The target is a DUF4878 domain-containing protein from Hymenobacter, with the sequence: MMTKCACVVMLVLLGHAFPSFGQAPSPQETEVAQAWHRLLKQLETGSLAASKELMTDTAFASLMQGVKPTAYGEALRRFAVLYQQEPLRVRLLSPTEAALEVGRLDLEAGYYPSGFRIEYRAGKWQLVAYYPSK

The starting design is a 77-residue minibinder: MTKEEELRQAGERLMELLRGMIYNGEPIMNIVAFLSNFTEDEIREIFRLAAEHAETEEERRKLQALKEYLMKLDARM

Computed backbone of the complex, before any changes:
Amino acid sequence: MMTKCACVVMLVLLGHAFPSFGQAPSPQETEVAQAWHRLLKQLETGSLAASKELMTDTAFASLMQGVKPTAYGEALRRFAVLYQQEPLRVRLLSPTEAALEVGRLDLEAGYYPSGFRIEYRAGKWQLVAYYPSK
Amino acid sequence: MTKEEELRQAGERLMELLRGMIYNGEPIMNIVAFLSNFTEDEIREIFRLAAEHAETEEERRKLQALKEYLMKLDARM
């Protein structure tokens, strides 16, 4: 009941000077955000071959779990539309790895942001995982 | 298996996925991906049948909110 509010209050008390710094993404955070939006744009086409170039086989299999192969294109398009206009938060884990949190928290609807991981491999950012929020 | 039985099983599965999203923080994409197997008319029926598996009024309310969200999503496609 009170746990969520306590965390927010503690951050506010400690960080009076932080709001202006927290609004400006680094160049690498900007690059990652751009890579994410390029991924979504590609997925919106529904092209399996092009979409698979932007994610690992494991990530693709996880996203398509329970989807019939004849519906893969539709599922990819829905993925793109689902996240295309949602807020994105980027957390850099290393020079080649980022965690993404996409979407808004809506406690009344039970909707929570989705977690994704992307990694820079072979000259490009690729989707490597999604997972439940902690 | 008949189409009607398939849709009933899908309704039960949708409620399971909803609980995963609400209680375990699982991604909404799991639901979106699952529903991609079905037509719009079938999806509406799946939501109606899923309501029969809701265990609380809160789950029914959240199922309805999810339906409204996903219908707006599909209207953008």

The site centers on a target helix carrying R78, F79, V81, L82 and Y83, against which the binder lays its second and fourth helices. Around it lie the target's G66–K68 loop, a second loop from L107 to Y112, and a strand bearing Y130. All structures and outcomes here are predictions, and none rests on a binding measurement.

## Round 1: N30W and L73S

Making N30W and L73S in the starting design is predicted to weaken binding greatly. In binder helix 2, N30 hydrogen-bonds to target Y130, whereas tryptophan finds no lasting partner. In helix 4, L73 rests against target V81 and L82, while the small, polar serine only grazes V81. Either loss could account for the result.

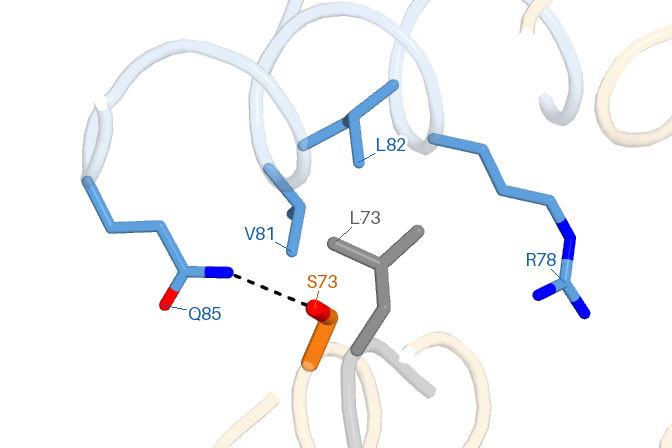
L73S near target R78, V81, L82 and Q85, with the old side chain in gray, the new one in orange and target residues in blue. In every panel, a dashed line is a polar contact in that particular model; the text counts only contacts that most of the models share.

## Round 2: V32I and N37L

The helix 2 pair V32I and N37L is strongly disfavored by the calculation. Binder V32 originally leans on target R78, and N37 hydrogen-bonds to the backbone of target G66 and K68. The variant cannot be placed reliably, so its contacts are unknown. A leucine side chain cannot form those hydrogen bonds, a plausible cost, though the larger isoleucine may also matter.

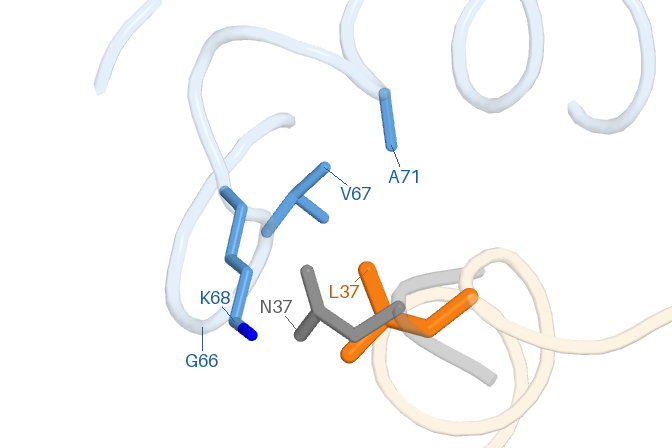
N37L beside target G66, V67, K68 and A71.

## Round 3: G20A and D74Y

With G20A and D74Y, predicted affinity increases, and both mutations are carried forward. Binder position 74, in helix 4, trades a salt bridge with target R78 for packing against the same arginine, whose flat charged group can suit an aromatic ring. Position 20 has no persistent target contact either way, although alanine may steady helix 1. New hydrogen bonds also join binder G25, F38 and K62 to target S133, R78 and E108, respectively. The two mutations' contributions cannot be separated.

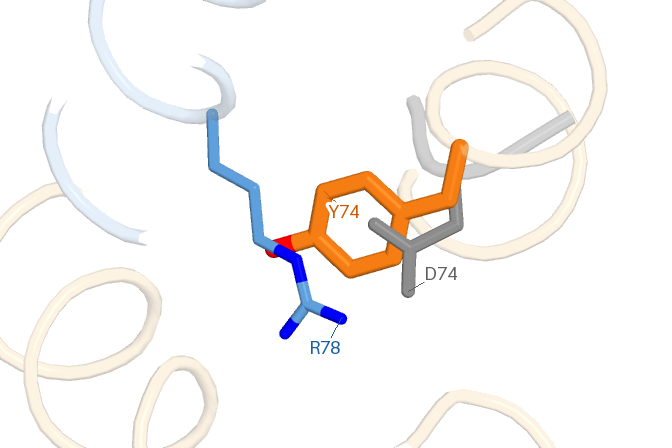
D74Y next to target R78.

## Round 4: R19L and F38Y

Adding R19L and F38Y to the round 3 design gives a much poorer predicted binder. Binder position 19, in helix 1, does not engage the target, and loop position 38 keeps its backbone hydrogen bond to target R78. Elsewhere, binder M21 loses its packing with target G110, and binder Y69 its hydrogen bond to target E86. Contacts at the mutated positions do not explain the drop.

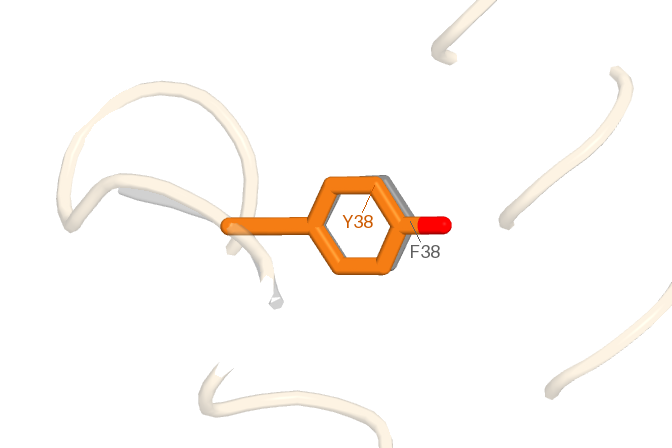
F38Y, with no target residue near enough to be drawn.

## Round 5: L35F and L66V

Together, L35F and L66V are computed to be highly unfavorable, and no dependable binding arrangement emerges. In the best design so far, L35 in helix 2 hydrogen-bonds through its backbone to target R78, and L66 in helix 4 lies against target Y111. Phenylalanine may be too bulky at the first position, or valine too short at the second.

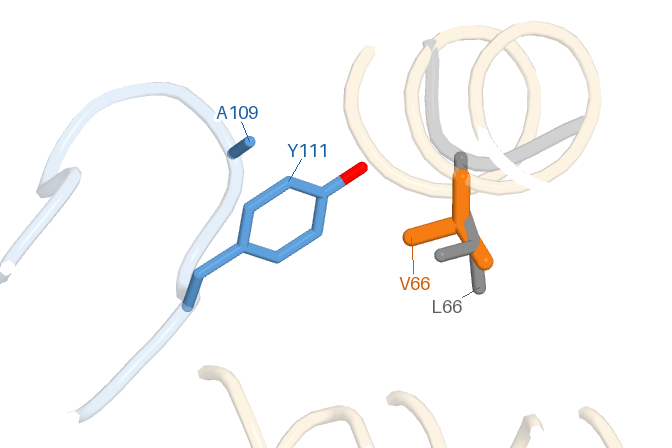
L66V near target A109 and Y111, with the variant overlaid on the earlier design's pose.

## Round 6: N24K and E40L

N24K and E40L leave predicted affinity about unchanged, and the pair is not kept. In binder helix 1, position 24 gives up a glancing contact with target K134, while position 40, in helix 3, skims target R78 before and after. The hydrogen bonds from binder G25 to target S133 and from binder K62 to target E108 disappear, suggesting that neither is essential.

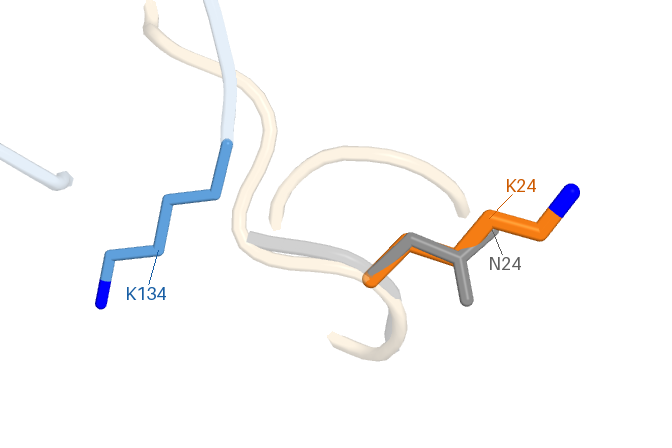
N24K beside target K134.

## Round 7: E26Y and L35S

The calculation is essentially indifferent to E26Y with L35S, so the round 3 design stays. Binder loop residue E26 only brushes target Y112 and S133, whereas tyrosine settles against target K134. Binder S35 retains the backbone hydrogen bond to target R78 and adds another bond to it. The extra contacts bring no net benefit, but position 35 evidently need not be leucine.

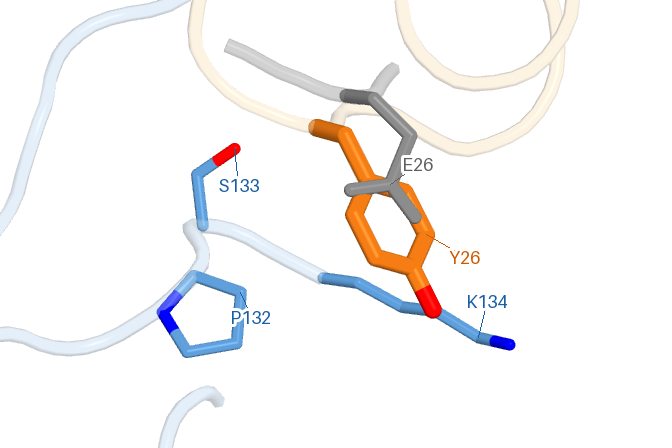
E26Y with target P132, S133 and K134.

## Round 8: E26K and L35K

Predicted affinity decreases sharply when the same positions become lysines, in E26K and L35K. The modelled complex is too uncertain to give new contacts. Binder position 35 previously sits by target R78, and position 26 within reach of target K134, so repulsion between positive charges is a reasonable inference at either spot.

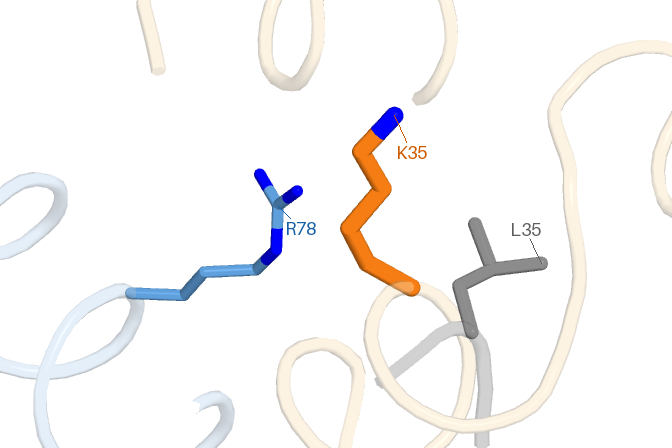
L35K next to target R78.

## Round 9: N24W and A33T

The combination of N24W and A33T is predicted to weaken binding. Tryptophan at binder position 24 makes only marginal contact with target K134, as asparagine does. In helix 2, A33 nestles against target F79, but threonine loses that contact and merely grazes target L63, Q65 and V67. A branched, partly polar side chain may fit this nonpolar spot less well.

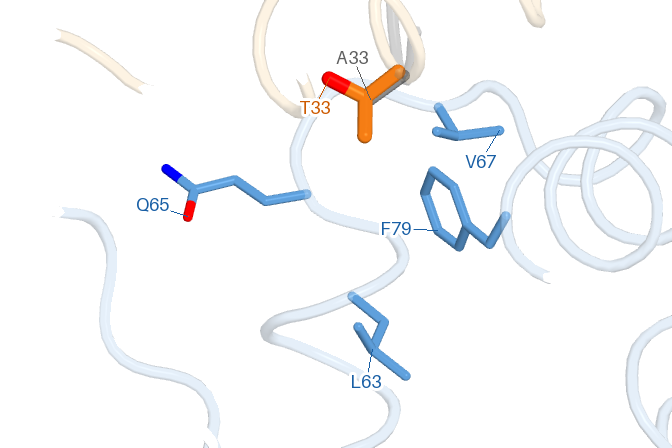
A33T among target L63, Q65, V67 and F79.

## Round 10: M21W and E40A

The variant with M21W and E40A is a poorer predicted binder. In binder helix 1, M21 lies against target G110 and Y111, while tryptophan meets A109 and Y111. Position 40 remains at the fringe of target R78. Binder G25, I28 and M29 lose contacts with target S133, L82 and Y130, respectively, perhaps because the large ring displaces the neighboring segment.

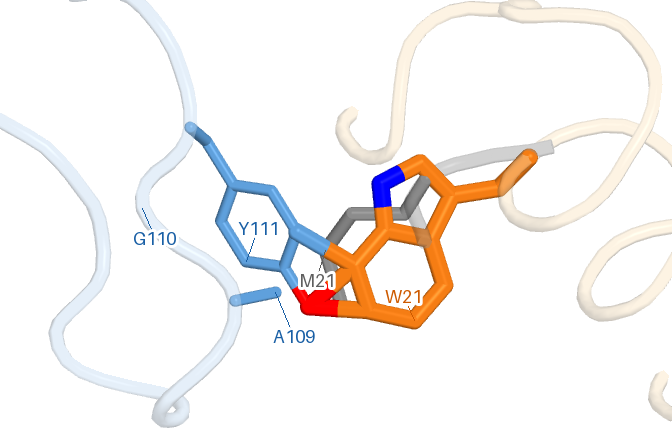
M21W beside target A109, G110 and Y111.

## Round 11: E6V and L35F

E6V with L35F is heavily disfavored by the calculation, which yields no trustworthy placement of the binder. Valine cannot replace the salt bridge between E6, in binder helix 1, and target K68. Both variants with phenylalanine at position 35, near target R78, have now fared alike, which casts suspicion on the ring without clearing its partner mutations.

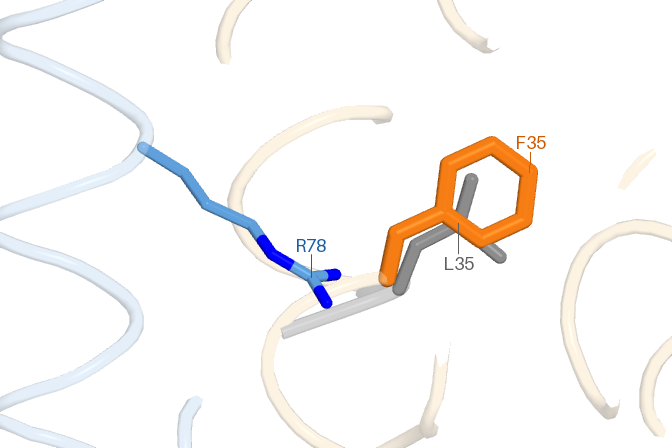
L35F alongside target R78.

## Round 12: G25Q and L73V

G25Q and L73V are computed to be roughly neutral and are not adopted. In the binder loop, Q25 exchanges glycine's backbone hydrogen bond to target S133 for packing against target Y112. Binder V73 still covers target V81 and L82, and binder R76 gains contact with target Q85. Unlike serine in round 1, a smaller nonpolar residue appears sufficient at position 73.

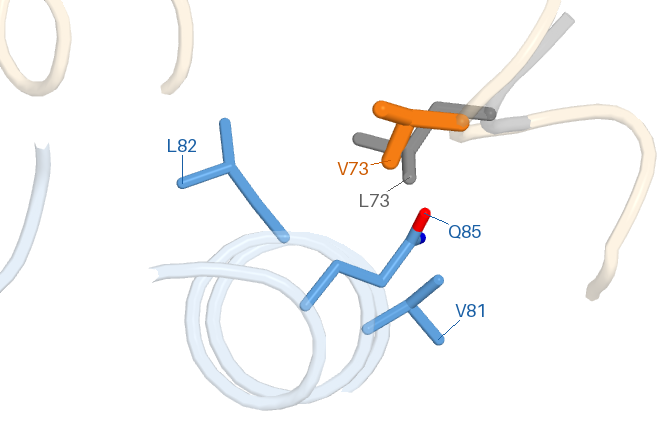
L73V with target V81, L82 and Q85.

## Round 13: S36F and L73Y

Introducing S36F and L73Y makes a far poorer predicted binder, whose position on the target is uncertain. Beforehand, the small S36 of binder helix 2 sits against target A75, and binder L73 against target V81 and L82. Both face the target's central helix, where an aromatic ring at either position might hold the surfaces apart.

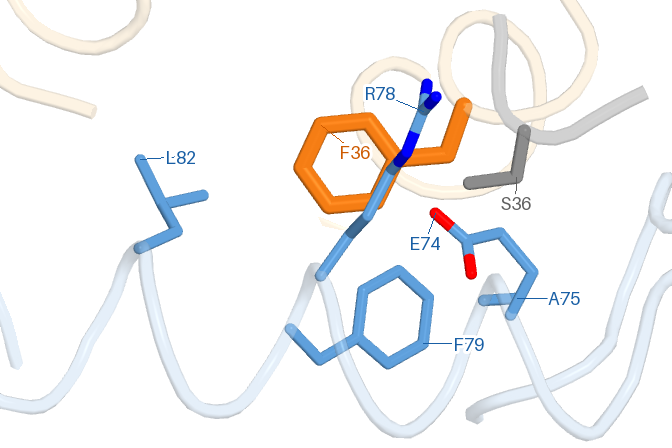
S36F near target E74, A75, R78, F79 and L82.

## Round 14: G25V and A33F

Predicted affinity decreases with G25V and A33F. Binder V25 swaps the bond to target S133 for contact with Y112, as glutamine does without net penalty in round 12. Binder F33 keeps alanine's contact with target F79 and also reaches L63, M64, V67 and A75. Broader contact need not mean a better fit: together with round 9, this hints that position 33 prefers a small residue, though neither round isolates it.

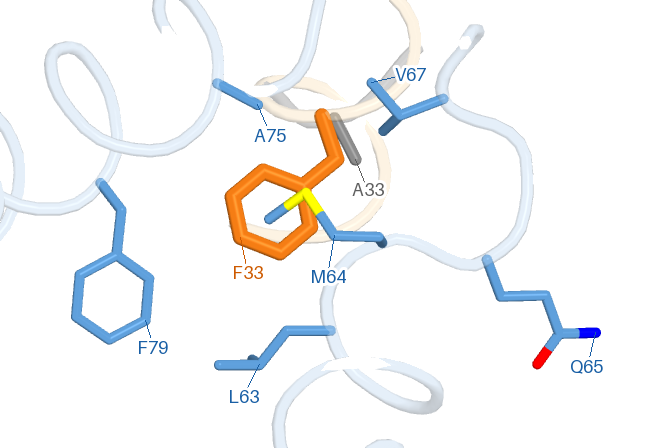
A33F amid target L63, M64, Q65, V67, A75 and F79.

## Round 15: N37M and L73M

N37M plus L73M is predicted to weaken binding severely, leaving no reliable complex to inspect. Methionine at binder position 73 preserves the nonpolar character facing target V81 and L82, though it is more flexible. At position 37 it removes the amide that bonds to the backbone of target G66 and K68, a possible cause shared with round 2.

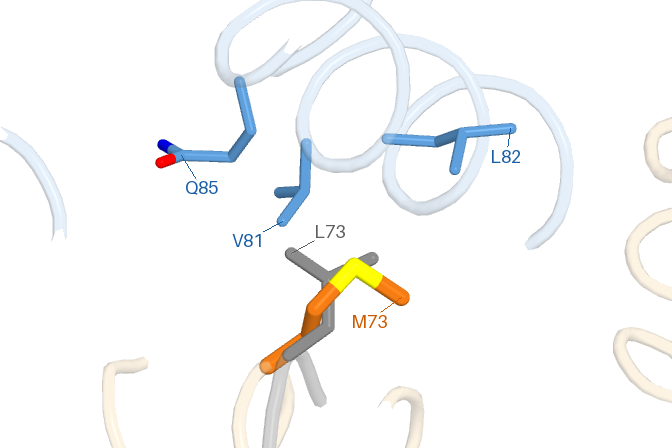
L73M near target V81, L82 and Q85, with the variant superimposed on the earlier design's pose.

## Round 16: M29F and E40L

M29F and E40L are predicted to strengthen binding, and both are kept. In binder helix 2, M29 contacts target L63, F79, Y83 and Y130; phenylalanine retains these and adds M64 and L82. A rigid ring plausibly fills this aromatic, nonpolar pocket more fully. Binder L40 still only skims target R78, and binder F38 loses its backbone bond to that residue. The neutral result with E40L in round 6 points toward F29, but neither mutation is tested alone, so the gain belongs to the pair.

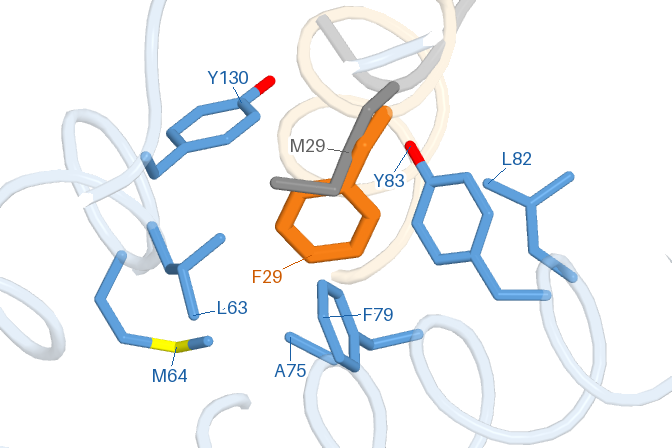
M29F among target L63, M64, A75, F79, L82, Y83 and Y130.

## The final design

The best design overall comes from round 16 and carries G20A, M29F, E40L and D74Y. It is a far better predicted binder than the start, and its interface is modelled with confidence.

Its sequence is: MTKEEELRQAGERLMELLRAMIYNGEPIFNIVAFLSNFTLDEIREIFRLAAEHAETEEERRKLQALKEYLMKLYARM

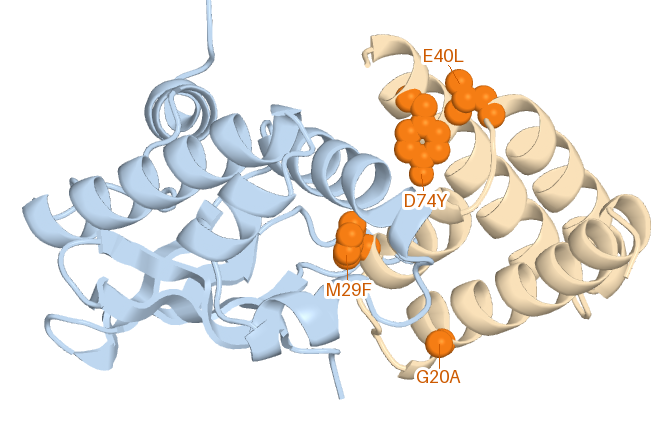
The whole final complex, with the target in pale blue, the binder in pale orange and side chains that differ from the start as orange spheres.

## What this target wants

The predictions favor a nonpolar core built on binder helix 2. In the best design, an aromatic residue at position 29 occupies the pocket around target F79, Y83 and Y130, while binder I28 meets target L82 and Y111. Helix 4 supplies an aliphatic residue at position 73, leucine or valine, against target V81 and L82. Target R78 is covered by binder V32, Y74 and M77, and does not appear to need a salt bridge from position 74.

Around that core, the favored designs retain polar anchors: binder N37 to the backbone of target G66 and K68, binder E6 to target K68, and binder N30 to target Y130. Every variant replacing one with a hydrophobic residue is a much poorer predicted binder. Small residues seem to suit binder positions 33 and 36, whereas 24, 25, 26 and 40 accept some substitutions.

Because all mutations come in pairs, these preferences remain inferences. With that caution, the predictions argue against removing the polar anchors, enlarging binder residues 33 or 36, placing phenylalanine at 35, or adding positive charge near target R78 and K134.